# A nanobody against the metal binding domain of Ada

The surface this nanobody covers on the metal binding domain of bacterial Ada is built mainly from beta strands and their adjoining loops. It offers exposed hydrophobic side chains, several lysines and backbone groups available for hydrogen bonding.

Target sequence: MENKSNSKLIWKLVGLNGKIYLSEIPGTIGGNKLTRIYGMLDCQVAVRAIERGGYVNNRIFFLDEKTAIAAGYRPCAACMPEQYAIWKQKS

Starting nanobody: QVQLQESGGGLVQAGGSLRLSCTTSGLTLSLYVLSWFRQAPGEEREFVGAITWDGSSTDYADSVKGRFTISRDNAKNTFYLQMNSLKTEDTAVYYCAADGVYTYELGRDIDYWGQGTQVTVSS

The two are predicted to dock like this:
Amino acid sequence: MENKSNSKLIWKLVGLNGKIYLSEIPGTIGGNKLTRIYGMLDCQVAVRAIERGGYVNNRIFFLDEKTAIAAGYRPCAACMPEQYAIWKQKS
Amino acid sequence: QVQLQESGGGLVQAGGSLRLSCTTSGLTLSLYVLSWFRQAPGEEREFVGAITWDGSSTDYADSVKGRFTISRDNAKNTFYLQMNSLKTEDTAVYYCAADGVYTYELGRDIDYWGQGTQVTVSS
Repeated sequence: MENKSNSKLIWKLVGLNGKIYLSEIPGTIGGNKLTRIYGMLDCQVAVRAIERGGYVNNRIFFLDEKTAIAAGYRPCAACMPEQYAIWKQKS
Repeated sequence: QVQLQESGGGLVQAGGSLRLSCTTSGLTLSLYVLSWFRQAPGEEREFVGAITWDGSSTDYADSVKGRFTISRDNAKNTFYLQMNSLKTEDTAVYYCAADGVYTYELGRDIDYWGQGTQVTVSS
């Protein structure tokens, strides 16, 4: 697939019910299914964990932050510190 | 051990129909998106269509949309590619594949491939 010039791009995203669906619109938020933490796709903490081989079996993707919040995930303290501070005050 | 085995390939006349089967073993199905790919001689392997394990979400390459349908029978650990209105351009080796749900882009890092089954569409 990655070598075909005419192939459309399809992403595996997680919806509100926790189920995988196929989307032609890319997600903007990554998540960890085990810890229930969401963050930026390019989060350095997540990138380093993926490079070490831990995290990859729990990595999921959401369309947007609203979806991740509604699915019960909390923001990453490292890459989303303002969102994390707001979340922490509520808990 | 994980195994994926295609069947149902063969020679078919243009305009005809054919159904491919992929029988899976050793998979925890909820961890995979199940997909069909094909490869014509001298070309790179291309995506045909995919289905989530519970059947709730599907997608297809534009070249086959409306003509091909993926379905599944989880009780038999089998999923299918129904090919209708076949064209000579559909001639290829067809592969089933298990694509792990924890990778982002569909088809980029396929975990398991079948051996392939030849489909030849004559004019």

Both chains are numbered sequentially, without an antibody numbering scheme. At the start, the binder's CDR2 loop lies against target K19 to L22, while CDR3 runs along target I10 to K12. All structures and binding effects here are computed predictions, not experimental findings. Each trial modifies the best design so far, the incumbent, and is compared with it.

## 1. D59->N + L106->Y

Binder D59 forms a salt bridge with target K8 and lies against I10, L22 and E24. Binder L106 pairs its backbone with target I10 and touches I10 and K12. Predicted binding is far weaker with these replacements, and no reliable complex emerges. Losing the charge or crowding the strand could each be responsible.

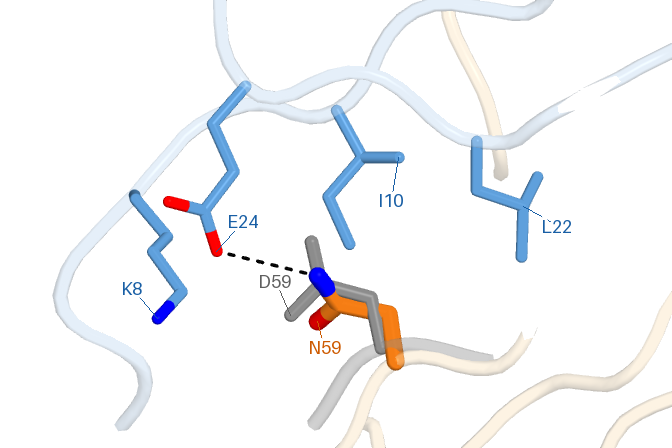
Binder D59->N, with the old side chain in gray, the new in orange and target K8, I10, L22 and E24 in blue. The close-ups each come from a single predicted structure, whose polar contacts are dashed; the text goes by what most predictions agree on, which may be fewer bonds.

## 2. G107->V

G107, in the binder's CDR3, only grazes target E2. Valine here is expected to hurt badly, leaving the nanobody without a convincing placement. With so little contact to lose, the likely reason is conformational: glycine permits backbone angles and tight spaces that a branched side chain does not.

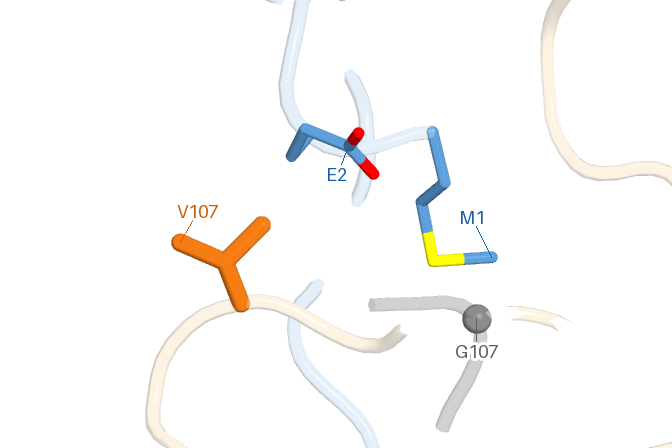
G107->V overlaid on the earlier pose, near target M1 and E2.

## 3. Y102->N + G107->R

Binder Y102 hydrogen bonds to target K33 and leans against N57 and N58, while binder G107 sits at the interface margin. The predicted effect is strongly negative, and the binding geometry becomes uncertain. Given trial 2, removing the glycine may be enough to explain this.

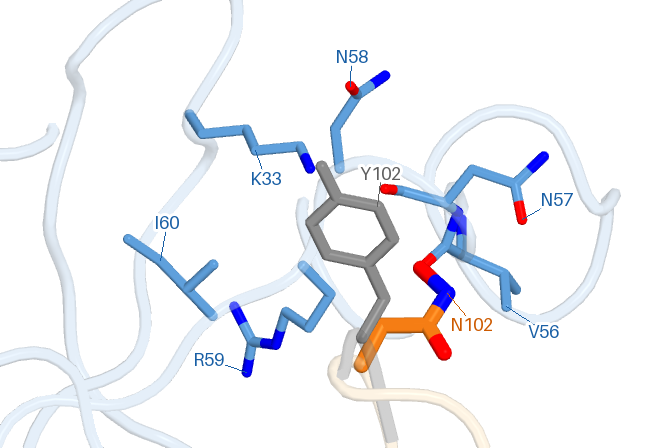
Y102->N beside target K33, N57 and N58.

## 4. Y104->D + L106->D

Binder Y104 rests against target W11 and F61, pairs its backbone with K12 and hydrogen bonds to the G27 backbone. Binder L106 covers target I10. The aspartates make predicted binding much weaker, with no dependable pose. Pressing carboxylates against hydrophobic side chains probably carries a heavy desolvation cost.

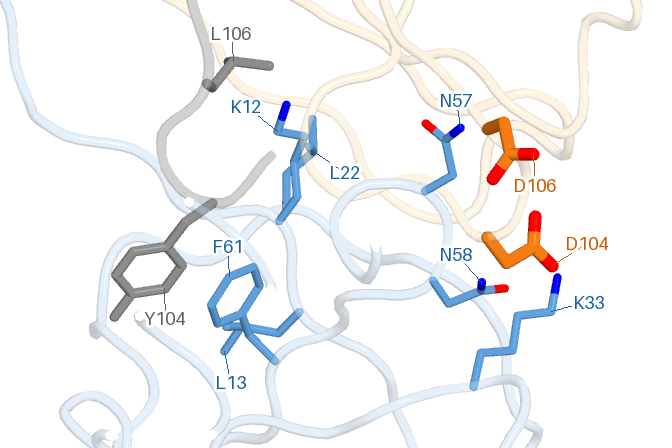
Y104->D + L106->D overlaid on the earlier pose, with target K12, L13 and F61.

## 5. Y102->V + E105->L

Binder Y102 reaches target K33, N57 and N58, whereas binder E105 only skims target L9 to K12. This pair is expected to hurt severely. There is no trustworthy structure to inspect, though exchanging polar groups for aliphatic ones could alter how CDR3 folds.

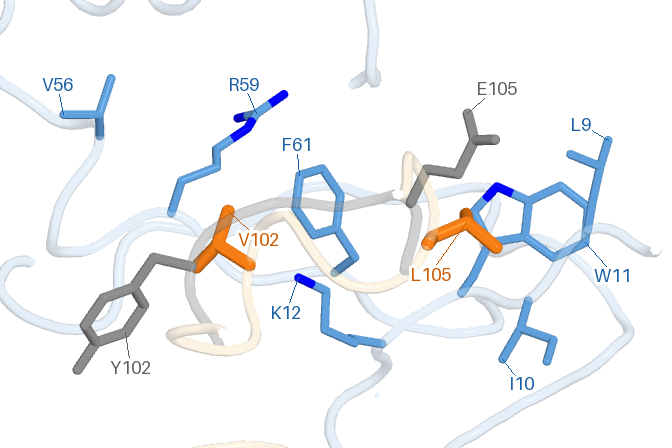
Y102->V + E105->L overlaid on the earlier pose, near target W11, V56 and R59.

## 6. Y102->G + R108->Y

These replacements remove the binder ring that meets target K33 and an arginine that brushes target E2. Predicted binding is far weaker, and the nanobody cannot be placed with confidence. An extra glycine may loosen the loop, but its effect cannot be separated from that of the new tyrosine.

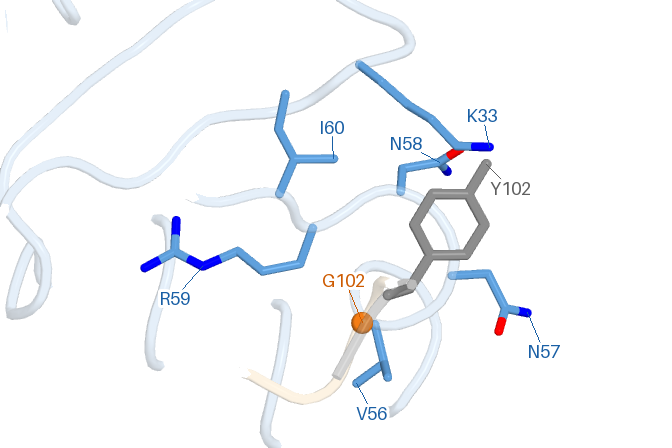
Y102->G with target K33 and V56 to I60.

## 7. D59->E

Binder D59 bridges to target K8 while sitting near the like-charged E24. Lengthening it leaves predicted binding essentially unchanged, so the starting design remains the incumbent. E59 keeps the same partners, and binder W113 picks up a contact with target M1. The site appears to accept either length of acid.

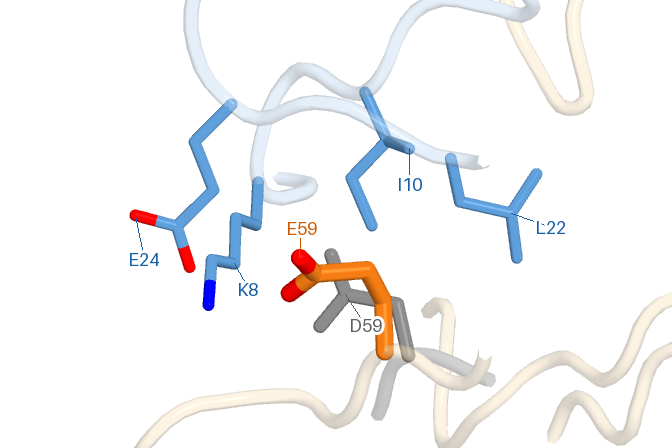
D59->E among target K8, I10, L22 and E24.

## 8. D59->E + Y104->N

The acid facing target K8 changes together with binder Y104, the ring against target W11 and F61. Predicted binding is stronger, and both replacements enter the incumbent.

E59 retains the salt bridge, and N104 preserves the tyrosine's contacts, including the hydrogen bonds to target K12 and G27. Binder Y102 shifts from target K33 and N57 toward V56. Since D59->E alone is neutral, the gain points to N104, at least alongside E59. A smaller residue may let the loop settle more comfortably.

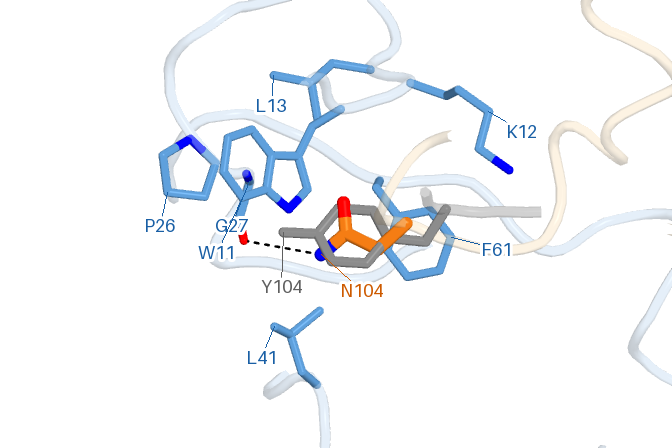
Y104->N with target W11, K12, G27 and F61.

## 9. S57->M

S57, in the binder's CDR2, touches target Y21 and hydrogen bonds to the L22 backbone. Methionine has a large negative predicted effect and yields no credible complex. It lacks the hydroxyl for that bond and is probably too long for a position so close to the strand.

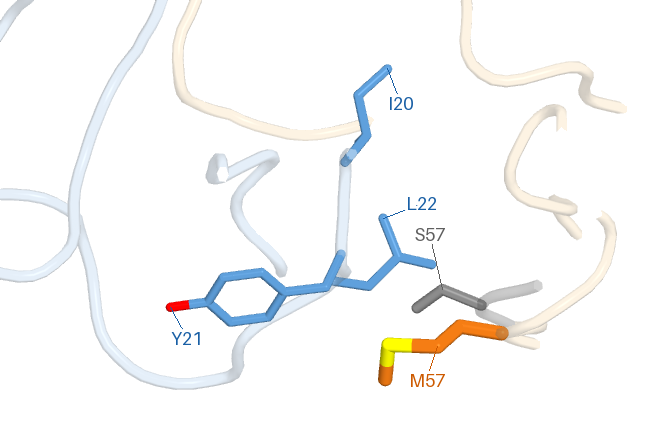
S57->M against target I20, Y21 and L22.

## 10. I51->M + S56->Y

Both CDR2 residues make only glancing contact, I51 with target L22 and S56 with target I20. The pair is expected to help and is carried forward. M51 remains peripheral, while Y56 hydrogen bonds to target N17 and lies against K19 and Y21. A ring with a polar tip plausibly suits that mixed surface, although neither replacement is tested alone.

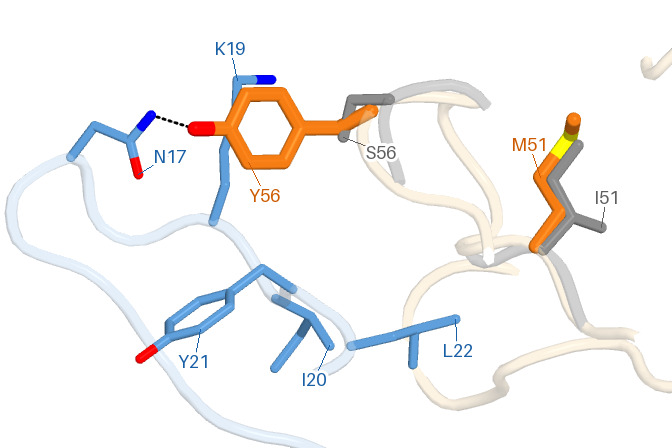
I51->M + S56->Y near target N17 and K19 to L22.

## 11. S57->R + T103->V

Binder S57 bonds to the target L22 backbone, and binder T103 bonds to target K12 through both backbone and side chain. Predicted binding becomes much weaker, with no well-defined pose. Both hydroxyls disappear, but the methionine result suggests that a long side chain at 57 could be sufficient cause.

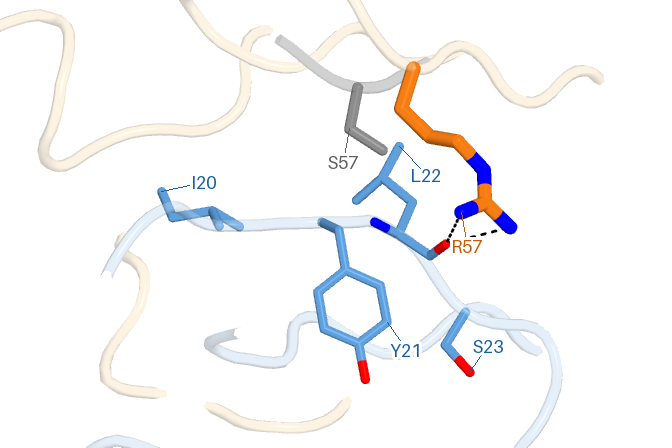
S57->R alongside target I20 to S23.

## 12. N104->Y + L106->P

Binder N104 and L106 pair their backbones with target K12 and I10, respectively. The predicted effect of replacing them is strongly negative.

Y104 still touches target F61, and P106 meets I10 and W11, but both backbone pairings vanish. New contacts from binder F47 to target S7 and K8 do not compensate. Proline is the likelier culprit, since it has no amide hydrogen to donate and tyrosine at 104 supports the pairing in the starting design.

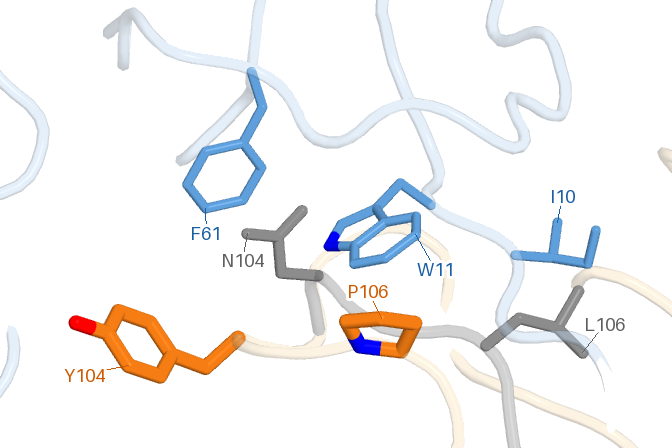
N104->Y + L106->P near target I10, W11 and F61, with the old binder overlaid on the new pose.

## 13. D99->A + N104->S

Binder D99 forms a salt bridge with target K12, and binder N104 sits by target W11, G27 and F61. These replacements are expected to hurt greatly, and the resulting arrangement is unreliable. Alanine cannot balance the lysine's charge, and serine may be too short for its site; either could matter.

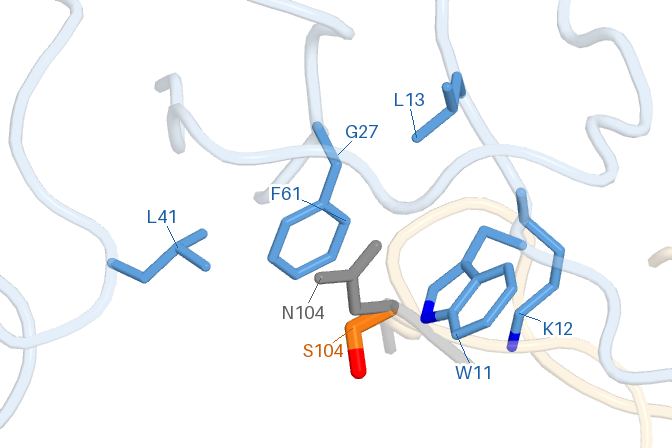
N104->S overlaid on the earlier pose, with target W11, K12, G27 and F61.

## 14. E105->Q

In the incumbent, binder E105 lies against target W11. The predicted effect of glutamine is neutral, and it is not adopted. Q105 makes the same contact, suggesting that the negative charge contributes little here.

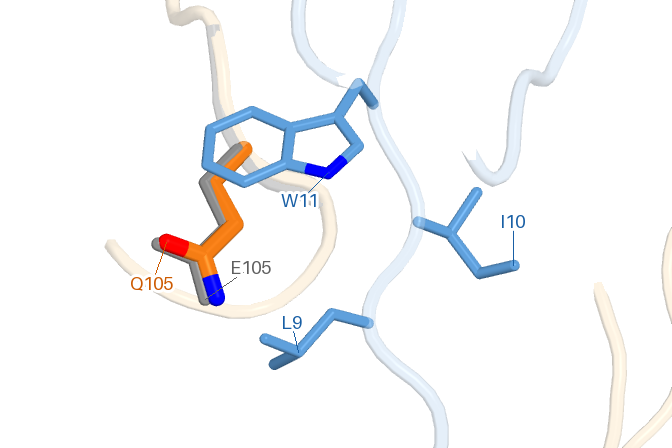
E105->Q beside target L9, I10 and W11.

## 15. Y102->N + N104->L

Binder Y102 now touches target V56 and R59, while binder N104 meets target W11 and F61 and bonds to G27. Predicted binding is about the same after the exchange, so the incumbent stays.

N102 hydrogen bonds to the target V56 backbone. L104 loses the G27 bond but reaches target L41 and keeps its backbone pairing with K12, so gains and losses may cancel. The tolerance of N102 here also fits G107->R being the problem in trial 3.

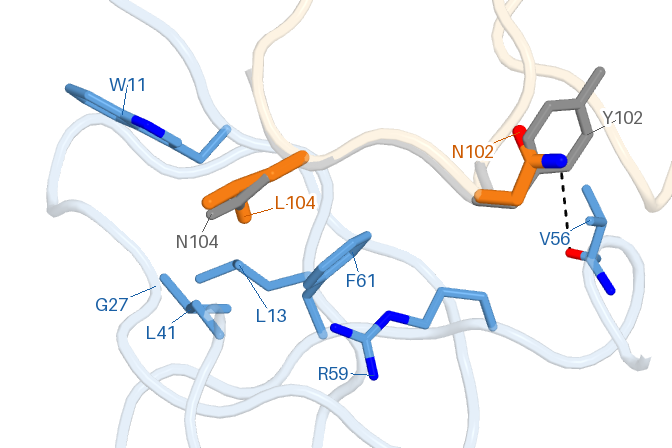
Y102->N + N104->L with target W11, L41, V56 and F61.

## 16. E59->S + D99->P

Binder E59 and D99 form salt bridges with target K8 and K12, respectively. Without them, predicted binding is far weaker and no secure placement is found. Lost charge pairing is a plausible cause, though proline might also distort the base of CDR3.

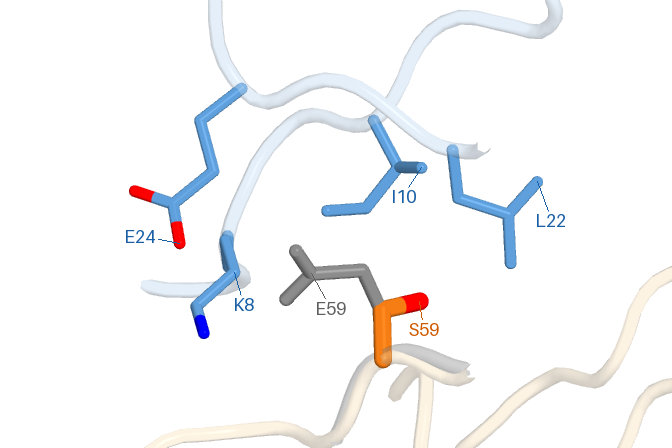
E59->S overlaid on the earlier pose, among target K8, I10, L22 and E24.

## 17. T103->H

Binder T103 engages target K12 with its backbone and its hydroxyl. Histidine is expected to help and joins the incumbent. H103 keeps only the backbone bond. Nearby, binder Y102 regains target N57, and binder N104 loses touch with target W11. These contacts do not explain the gain, but the hydroxyl appears dispensable.

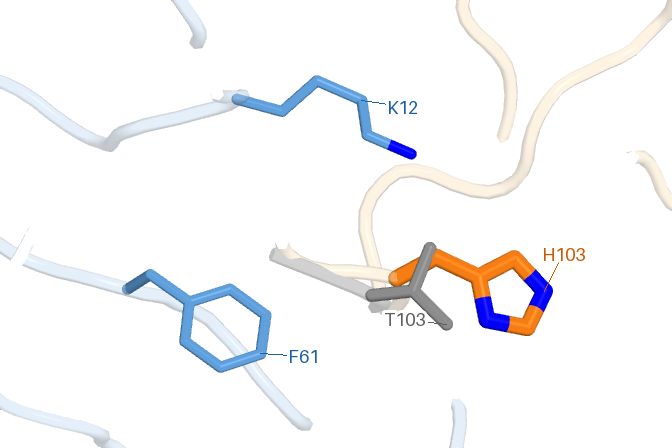
T103->H near target K12 and F61.

## The final design and what the target favors

The best design carries I51->M + S56->Y + D59->E + T103->H + Y104->N. Its predicted binding is far stronger than that of the start, and its interface is modelled with confidence.

Final nanobody: QVQLQESGGGLVQAGGSLRLSCTTSGLTLSLYVLSWFRQAPGEEREFVGAMTWDGYSTEYADSVKGRFTISRDNAKNTFYLQMNSLKTEDTAVYYCAADGVYHNELGRDIDYWGQGTQVTVSS

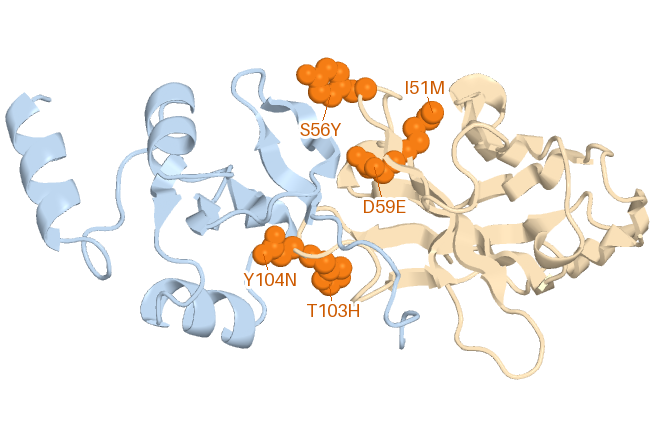
The final complex, with the target pale blue, the binder pale orange and the side chains that differ from the start as orange spheres.

The predictions favor a CDR3 that pairs with the target backbone, binder 104 against target K12 and binder 106 against target I10. Keep leucine at 106 and glycine at 107. A medium-sized residue suits 104: asparagine, or leucine when accompanied by N102. Histidine is preferred to threonine at 103, and 105 accepts glutamate or glutamine.

They also favor acids facing the target's lysines, with binder E59 and D62 at K8, D99 at K12 and D54 at K19, although none of these charges is removed in isolation. In CDR2, the favored arrangement is a small hydroxyl side chain at 57 for the target L22 backbone, and tyrosine at 56, introduced with M51, over target K19 and Y21.

The predictions argue against long side chains at binder 57 and bulky ones at 107. On the less direct evidence of paired replacements, also avoid proline at 106, aspartates at 104 and 106, and removal of the acids at 59 and 99.